# Computed maturation of a nanobody against an anti-sigma factor antagonist

The target was an anti-sigma factor antagonist from Actinomycetes; the sequence may be one domain of it.

Target sequence: MPVVVIGGEIDTSNDAEISRVIGAQLEPRMPLVVVDLRKVRFLGSAGVRLLLENHLLARSVGTTFIVVADHRVVLRPLEITGLDHIVELHSGFPELVDHSSP

Starting nanobody sequence: QVQLVESGGGLVQAGGSLRLSCAASESLSSFRTMGWFRQAPGPEREFVATINTGNGRTYYRNSVKGRFTISRDNAKNTVYLQMNNMKPEDTAVYYCAATLLVFVDDPELYLYWGQGTQVTVSS

Here is the predicted structure of the unmutated complex.
């Protein structure tokens, strides 16, 4: 079960690298990929966009894409933009991520 | 793939009107927000107007409120921008854009973009 743990600030200075790391986990077409944002202290517009783009990529290859976040720094941008209604969002890990065979 | 095609740009005298159209290659219900952005010489695209494709709620840049109106025709998969009382500062390339997000005036949050249509307002 691939888990991408991201910390610090997500903005235009690092969004391309973060997208490459997440994208590399999507290439094997795993049934599930988790992106853990609980150590993120700032989520800018670039971060919202990269989460949306990778959600769409995961959907196109049949991978379940889950975001883990539990504090307002991340949750508020997701709520304001409506991304919280698009991506599967959980407050906790690892109980929420079960690796199922097809 | 999603395609957005703008039309209706051109030259207009100050005080005049233009109507821009943006035809989408799929149902507008495939998106949550569509909008118009513009770019004068410089690197940044400026928010002009957005419409929520579900409930029809609209938002405008302050400098265009009362002069510009965004609207949609779901049957034609088309979004419009009616631009009235145009001013020289409205001169720009106008882009149609779409996203799955809501309440967005930030161009970074838009996934799909048209090729742009030139609007020129002569004084």
């Amino acid at each position: 079960m691939p888990v991408v743990v991201i910390g610090g600030e997500i903005d235009t200075s690092n969004d391309a690298e973060i997208s490459r790391v997440i994208g590399a986990q999507l290439e094997p077409r795993m049934p599930l990929v988790v992106v853990d944002l609980r150590k993120v202290r700032f989520l800018g517009s670039a971060g919202v966009r990269l989460l949306l783009e990778n959600h769409l990529l995961a959907r196109s290859v049949g991978t379940t894409f889950i975001v883990v976040a539990d504090h307002r720094v991340v949750l508020r941008p997701l709520e304001i933009t409506g991304l919280d209604h698009i991506v599967e969002l959980h407050s906790g890990f690892p109980e929420l991520v079960d690796h199922s065979s097809p | 793939q999603v395609q957005l095609v703008e039309s209706g740009g051109g030259l207009v005298q100050a005080g005049g009107s233009l109507r821009l159209s943006c035809a989408a290659s799929e149902s507008l219900s495939s998106f949550r927000t569509m909008g118009w952005f513009r770019q004068a010489p410089g690197p940044e695209r400026e928010f002009v107007a957005t419409i929520n494709t579900g409930n029809g709620r609209t938002y405008y840049r302050n400098s265009v409120k009362g002069r510009f109106t965004i609207s949609r025709d779901n049957a034609k998969n088309t979004v419009y921008l009616q631009m009235n009382n145009m001013k020289p500062e409205d001169t720009a390339v106008y882009y149609c854009a779409a996203t799955l997000l809501v309440f967005v005036d930030d161009p970074e949050l838009y996934l799909y973009w048209g090729q742009g249509t030139q609007v020129t307002v002569s004084s």

All structures and binding outcomes reported here came from a predictive computer model, not from laboratory measurement, so whether any design truly binds is unknown.

## 1. R32N, V102G and E108D

For binding to the target, the combination of R32N, V102G and E108D was predicted to be harmful, by a plain margin. The parent sequence (the best design so far, here the start) was retained. Numbering runs sequentially along each chain. Binder Arg32, in CDR1, had no steady target contact, and neither did Asn32. In CDR3, Val102 packed against target Thr81 and paired with it backbone to backbone; Gly102 kept only the pairing. Glu108 had lain against Ser45 and Arg49, with its negative charge near target Asp15. Asp108 kept just a backbone hydrogen bond to Arg49. Binder Val104 gained packing on Thr81, but the smaller side chains at 102 and 108 probably covered less of the target.

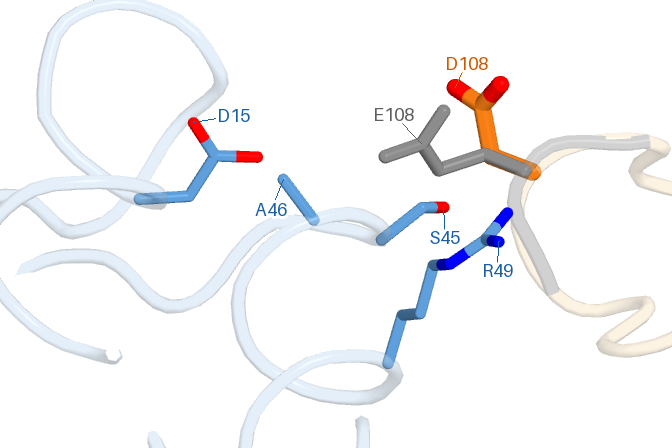
Close-up of E108D, with the old side chain in gray, the new one in orange and target residues Asp15, Ser45, Ala46 and Arg49 in blue. These views use one predicted model apiece and draw its polar contacts as dashes; a bond that most other predictions lack is treated as absent in the text.

## 2. V102I and E108A

The pair V102I and E108A was worth a look, because it was predicted not to move binding to the target. The parent sequence stayed unchanged. Ile102 kept the backbone pairing and packing at Thr81 and also reached target Gly82. Ala108 removed the negative charge near Asp15, but gave up the side-chain packing on Ser45 and Arg49, keeping the backbone hydrogen bond to Arg49. These gains and losses may have offset one another.

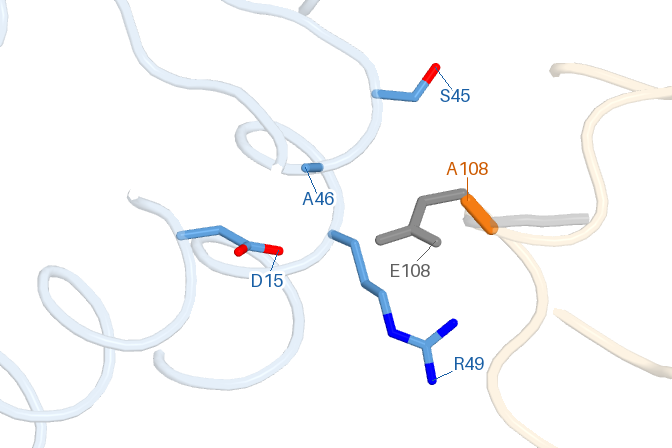
Close-up of E108A, with target residues Asp15, Ser45, Ala46 and Arg49.

## 3. E108Q and Y112W

With E108Q and Y112W made together, the binder was predicted to bind the target better, and this mutant became the new parent sequence. Gln108 packed on target Ser45 and Ala46 and preserved the backbone hydrogen bond to Arg49. Tyr112, near the end of CDR3, had only brushed target Leu56, and Trp112 showed no steady contact. Gln108 probably helped by shedding the charge near Asp15 while keeping a side chain long enough to pack, which Ala108 had lacked. The share owed to Trp112 could not be separated.

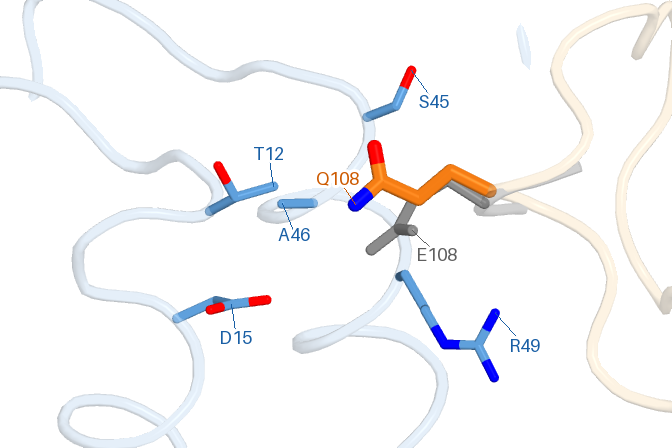
Close-up of E108Q, with target residues Thr12, Asp15, Ser45, Ala46 and Arg49.

## 4. L101Y and L111S

The replacements L101Y and L111S likely disfavored complex formation, with a large predicted loss. The parent sequence was kept. Leu101 had packed on target Leu52, Thr81 and Leu83, and Leu111 on Arg49 and Leu52. The model could not place the mutant reliably, so its new contacts cannot be read. Both replacements put a hydroxyl group where a purely nonpolar side chain had met a largely nonpolar surface, a plausible cause of the loss.

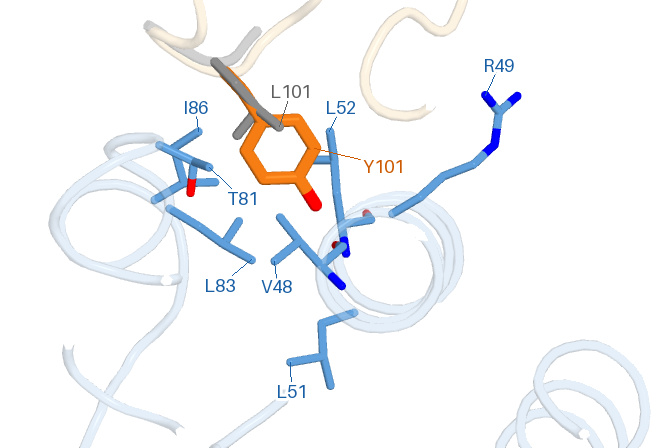
Close-up of L101Y, laid onto the earlier design's pose, with target residues including Leu52, Thr81, Leu83 and Ile86.

## 5. L101T, V102I and L111Y

For binding to the target, L101T, V102I and L111Y together were predicted to be strongly harmful, and the parent sequence was retained. The parent's Leu101 and Leu111 both packed on Leu52, while Val102 met Thr81. No trustworthy placement emerged for the mutant. Ile102 had been tolerated in an earlier mutant, so suspicion falls more on the two leucine positions, where Thr and Tyr again brought polarity. The trial did not separate them.

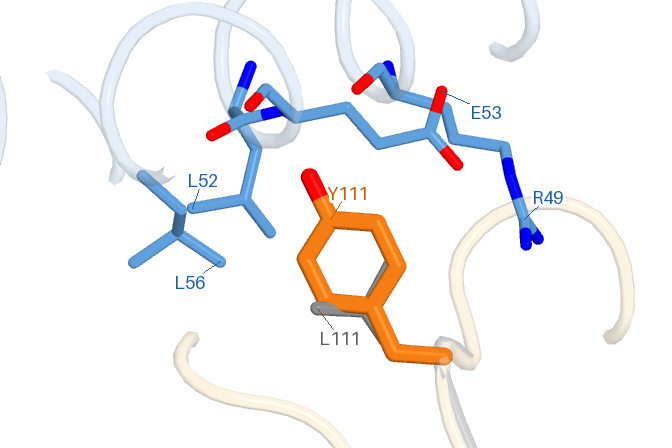
Close-up of L111Y, laid onto the earlier design's pose, with target residues Arg49, Leu52, Glu53 and Leu56.

## 6. Q108E and L109I

The pair Q108E and L109I was worth a look, because it was predicted to impair binding to the target severely. The parent sequence stood. Gln108 had packed on Ser45 and Ala46, and Leu109 on Ser45 and Val48. The mutant's position on the target was too uncertain to show what replaced those contacts. Ile is as nonpolar as Leu but shaped differently, so fit at 109 may have mattered; the added charge at 108 could not be ruled out.

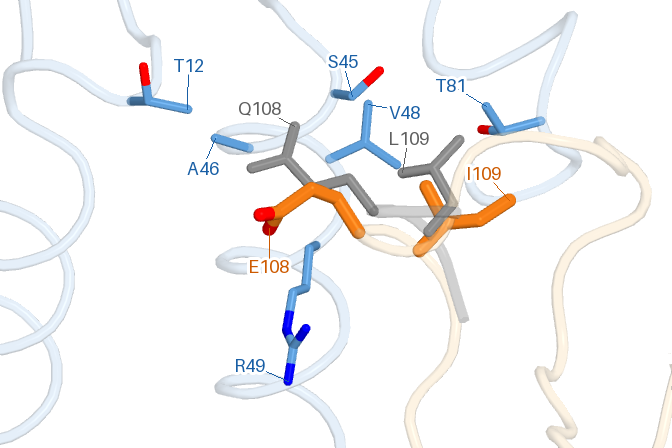
Close-up of Q108E and L109I, with target residues including Ser45, Ala46, Val48 and Arg49.

## 7. T99S, L109W and L111W

With T99S, L109W and L111W in place, the binder was predicted to bind the target far worse. The parent sequence was unchanged. Thr99 had only grazed target Leu52, whereas Leu109 packed on Ser45 and Val48 and Leu111 on Arg49 and Leu52. The mutant had no dependable modelled arrangement. Trp is nonpolar but much larger than Leu, and two of them may have been too bulky for this surface.

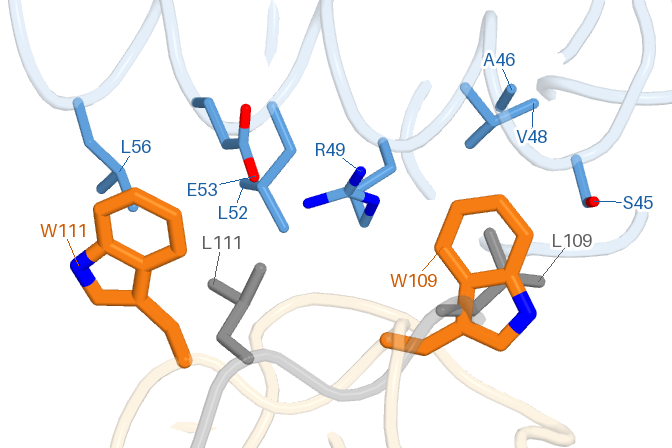
Close-up of L109W and L111W, with target residues including Ser45, Val48, Arg49 and Leu52.

## 8. L109F and Y110N

The replacements L109F and Y110N likely left complex formation unaffected, according to the prediction, and the parent sequence was kept. Phe109 held the packing on Ser45 and Val48 and added Thr81. Tyr110 had made a backbone hydrogen bond to Arg49; Asn110 merely grazed that residue. Elsewhere, binder Leu101 gained Val48, and Gln108 gained Thr12 and a hydrogen bond to Arg49 but lost Ala46. Phe, nonpolar like Leu, apparently suited position 109 well enough.

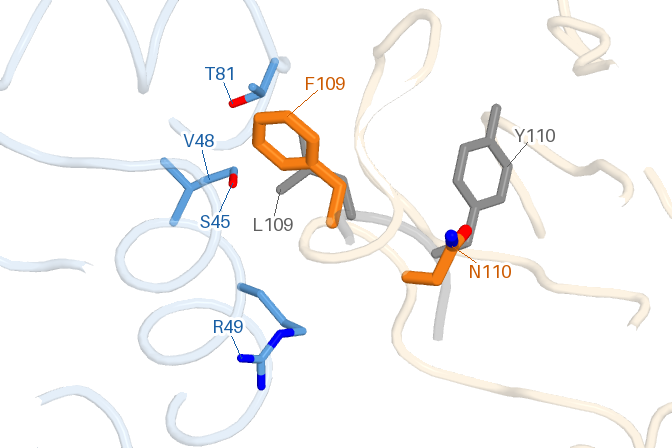
Close-up of L109F and Y110N, with target residues Ser45, Val48, Arg49 and Thr81.

## 9. T99S, D106E and Y110R

For binding to the target, T99S, D106E and Y110R together were predicted to be harmful, by a large margin. The parent sequence remained. Asp106 had hydrogen-bonded to target Ser45, and Tyr110 had offered its backbone to Arg49. What became of these contacts is unclear, since the mutant could not be placed with confidence. Arg110 put a positive charge near the target's own Arg49, so repulsion may have contributed. Glu106 kept the negative charge but lengthened the side chain.

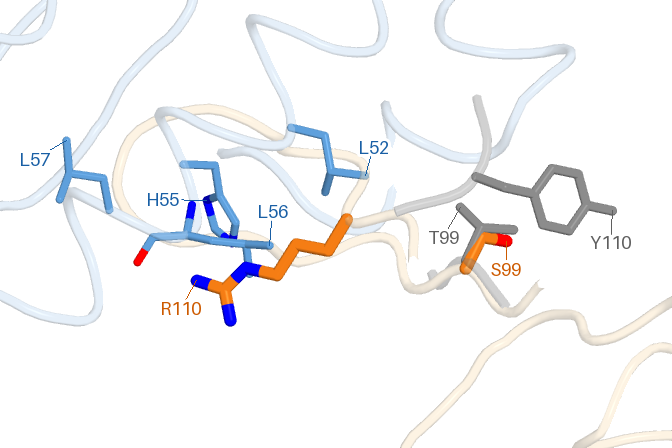
Close-up of Y110R and T99S, laid onto the earlier design's pose, with target residues Leu52, His55, Leu56 and Leu57.

## 10. F103H, D106L and L109Q

The set F103H, D106L and L109Q was worth a look, because it was predicted to impair binding to the target greatly. The parent sequence was retained. Phe103 had barely met target Ile80, while Asp106 hydrogen-bonded to Ser45 and Leu109 packed on Ser45 and Val48. The mutant's pose was unreliable. The replacements at 106 and 109 exchanged polar for nonpolar and the reverse, which probably mismatched both sites.

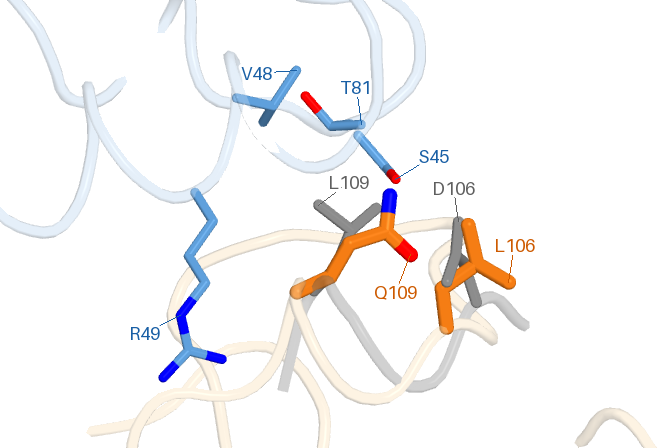
Close-up of L109Q and D106L, with target residues Ser45, Val48, Arg49 and Thr81.

## 11. V102L and L111P

With V102L and L111P made, the binder was predicted to bind the target far worse, and the parent sequence stood. Leu102 kept the backbone pairing with Thr81 but lost its packing there. Pro111 packed on Leu52 and Leu56, giving up Arg49. Binder Leu100 gained Ile86, while Gln108 lost Ala46 and Tyr110 lost its backbone hydrogen bond to Arg49. These modest exchanges do not fully explain so large a loss.

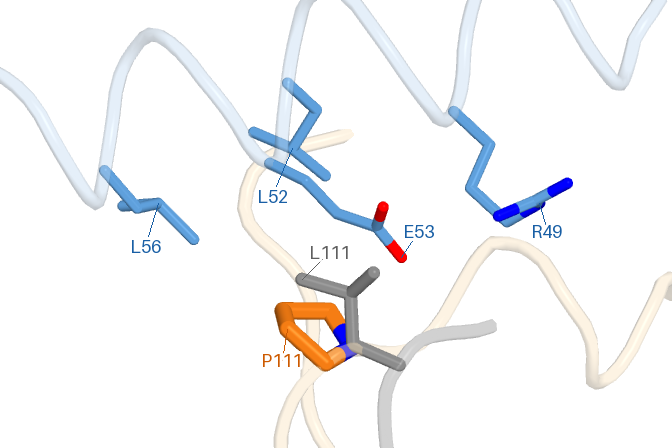
Close-up of L111P, with target residues Arg49, Leu52, Glu53 and Leu56.

## 12. D106E and L109I

The replacements D106E and L109I likely disfavored complex formation, again with a large predicted loss. The parent sequence was kept. Asp106 had hydrogen-bonded to Ser45, beside Leu109's packing on Ser45 and Val48. The mutant gave no reliable view of either contact. Both replacements were conservative in charge and polarity, so size and shape probably mattered here, though the pair leaves open which change did more.

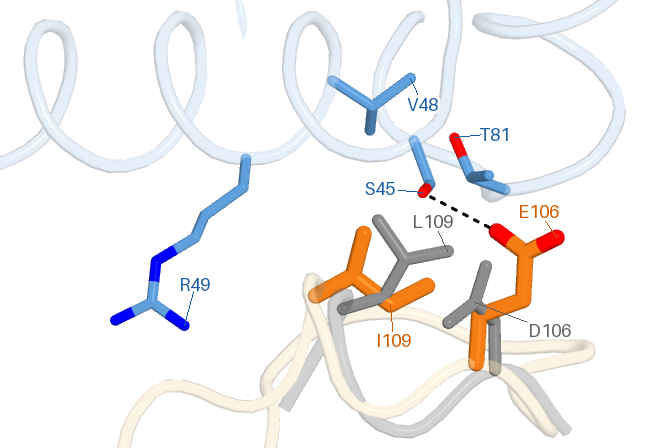
Close-up of L109I and D106E, with target residues Ser45, Val48, Arg49 and Thr81.

## 13. F103G, V104G and Q108D

For binding to the target, F103G, V104G and Q108D together were predicted to be beneficial, and the mutant became the new parent sequence. Phe103 had barely met Ile80 and Val104 had no steady contact; neither glycine touched the target steadily. Asp108 kept Ser45 and the backbone hydrogen bond to Arg49 but lost Ala46. Leu101 gained Val48 and Leu109 gained Thr81, while Tyr110 lost its backbone hydrogen bond. The improvement may reflect the better-packed leucines, but no single replacement can claim it.

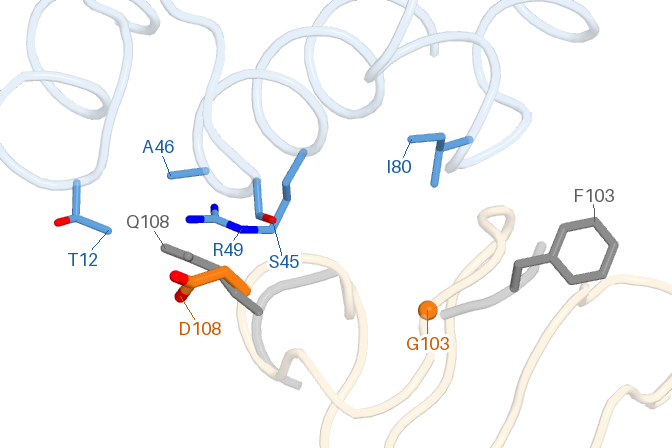
Close-up of Q108D and F103G, with target residues Thr12, Ser45, Ala46, Arg49 and Ile80.

## 14. D106R and Y110L

The pair D106R and Y110L was worth a look, because it was predicted to impair binding to the target by a wide margin. The parent sequence was unchanged. Asp106 had hydrogen-bonded to Ser45, whereas Tyr110 now only skimmed Arg49. The mutant's placement could not be trusted. Arg106 reversed the charge and greatly enlarged the side chain, a likely but unisolated cause.

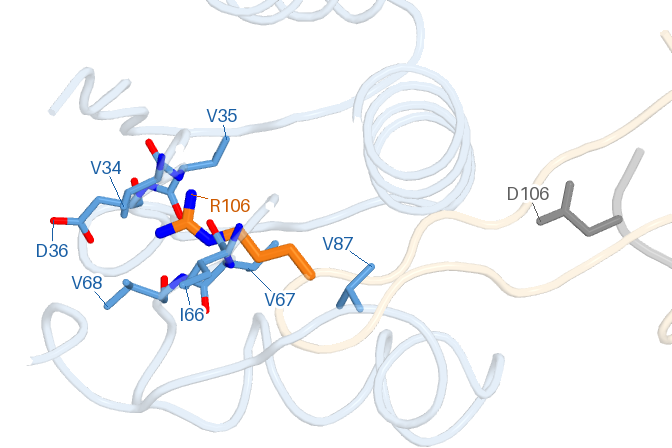
Close-up of D106R, laid onto the earlier design's pose, with target residues including Val34, Asp36, Ile66 and Val87.

## 15. D108E and W112Y

With D108E and W112Y made, the binder was predicted to bind the target equally well, so the parent sequence was retained. Glu108 kept the backbone hydrogen bond to Arg49 and added a salt bridge to it, but lost the packing on Ser45. Trp112 had packed on Leu56 in this parent; Tyr112 only skimmed it. The new charge pairing may have compensated for the lost packing.

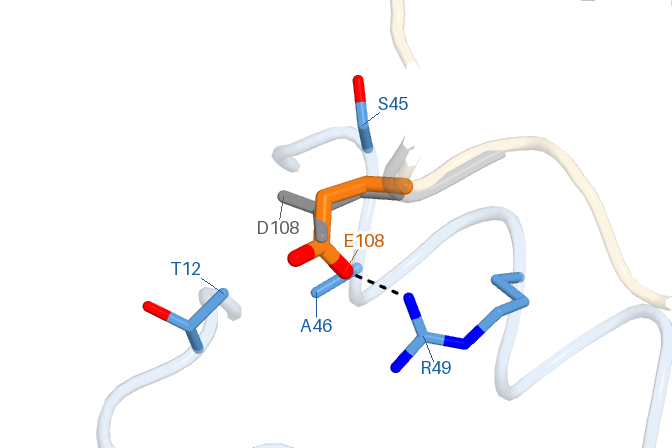
Close-up of D108E, with target residues Thr12, Ser45, Ala46 and Arg49.

## 16. D106N, L109V and L111I

The replacements D106N, L109V and L111I likely disfavored complex formation, by a plain predicted margin. The parent sequence stood. Asn106 preserved the hydrogen bond to Ser45, and Ile111 still packed on Arg49, Leu52 and Glu53. Val109, however, only brushed Ser45 and Thr81 and lost Val48, which Leu101 also lost. The smaller Val probably filled the site around Val48 less well.

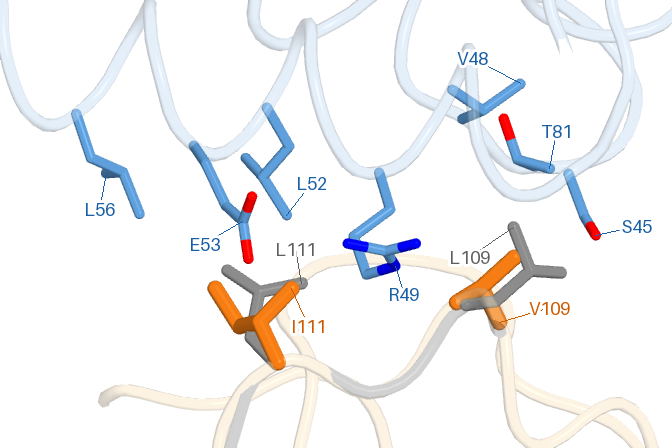
Close-up of L111I and L109V, with target residues including Ser45, Val48, Leu52 and Thr81.

## 17. L100I, D106W and Y110F

For binding to the target, L100I, D106W and Y110F together were predicted to be strongly harmful, and the parent sequence was kept. Ile100 held Leu52 but exchanged Leu56 for Ile86. Trp106 packed on Ser45 without the former hydrogen bond, although Asp108 gained one there. Phe110 regained a backbone hydrogen bond to Arg49. Leu101 lost Val48 and Thr81, and Leu109 lost Thr81. Bulky Trp106 may have disturbed these neighbors.

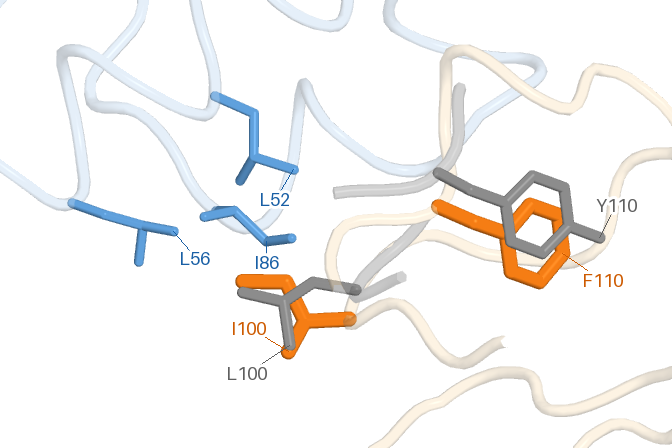
Close-up of L100I and Y110F, with target residues Leu52, Leu56 and Ile86.

## 18. V102T, D106G and Y110R

The set V102T, D106G and Y110R was worth a look, because it was predicted to impair binding to the target heavily. The parent sequence remained. Val102 had packed on and paired with Thr81, and Asp106 had hydrogen-bonded to Ser45. The mutant's pose was too doubtful to interpret. Gly106 had no side chain with which to replace Asp106's polar contact, a probable contributor alongside the other changes.

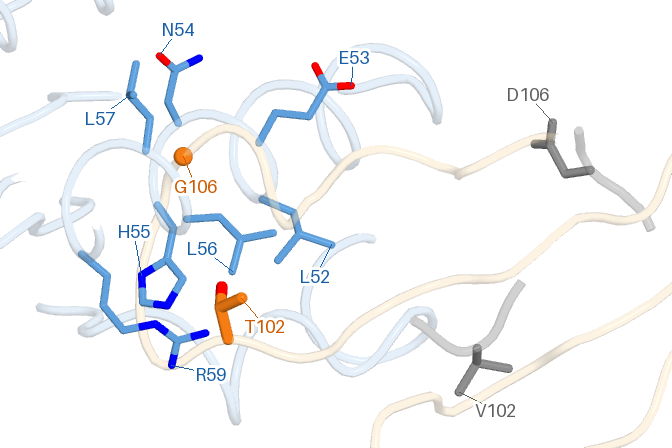
Close-up of V102T and D106G, laid onto the earlier design's pose, with target residues including Leu52, Glu53, His55 and Arg59.

## 19. V102Y and D108Q

With V102Y and D108Q made, the binder was predicted to bind the target better, and the mutant became the new parent sequence. Tyr102 kept the backbone pairing and packing at Thr81 and extended onto Gly82. Gln108 still packed on Ser45 but lost the backbone hydrogen bond to Arg49. The larger aromatic side chain at 102 probably covered more of the target, though the two replacements were not tested apart.

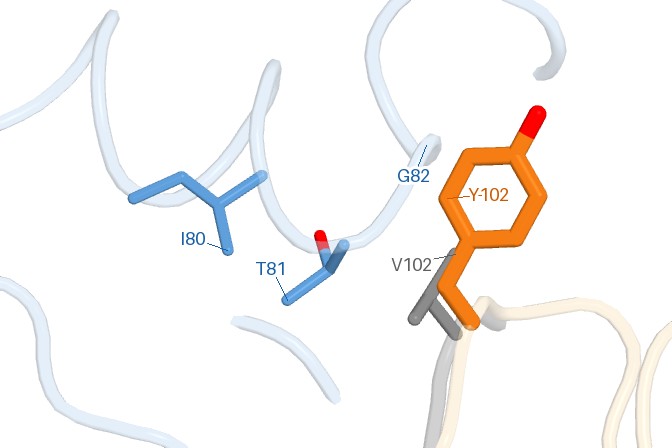
Close-up of V102Y, with target residues Ile80, Thr81 and Gly82.

## Final sequence

The last parent sequence was the best overall, and was predicted to bind far better than the start. It carried V102Y, F103G, V104G, E108Q and Y112W.

Final nanobody sequence: QVQLVESGGGLVQAGGSLRLSCAASESLSSFRTMGWFRQAPGPEREFVATINTGNGRTYYRNSVKGRFTISRDNAKNTVYLQMNNMKPEDTAVYYCAATLLYGGDDPQLYLWWGQGTQVTVSS

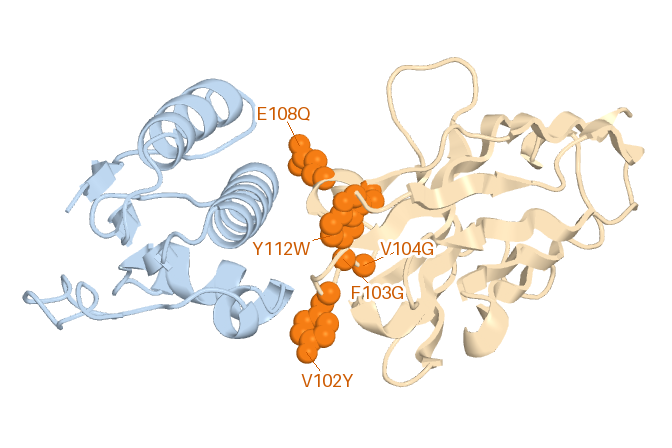
The whole final complex, with the target in pale blue, the binder in pale orange and the side chains that differ from the start as orange spheres.

## What this target wants from a binder

The predictions favored a nonpolar CDR3 surface anchored by one acidic residue. Leu100, Leu101, Leu109 and Leu111 covered target Leu52, Leu56, Val48, Thr81 and Leu83. Every mutant altered at 100, 101 or 111 was predicted to be worse, though always alongside other changes. At 109, Phe was tolerated, while Ile, Val, Trp and Gln all appeared in weaker mutants.

Asp106, hydrogen-bonded to Ser45, was best left alone: Glu, Asn, Leu, Arg, Trp and Gly all accompanied losses, and Asn did so even with that bond intact. Position 102 favored a side chain that packs on Thr81 and Gly82 while the backbone pairs with Thr81; Tyr was part of the best design.

Position 108 was more permissive. Gln appeared in two improved mutants, but Asp and Glu were acceptable in some contexts. Gly at 103 and 104 was compatible with improvement, and Trp112 could pack on Leu56, though neither effect was isolated. The predictions advise against polar replacements for the core leucines, against loss or reversal of charge at 106, and, more tentatively, against Arg at 110, near the target's Arg49.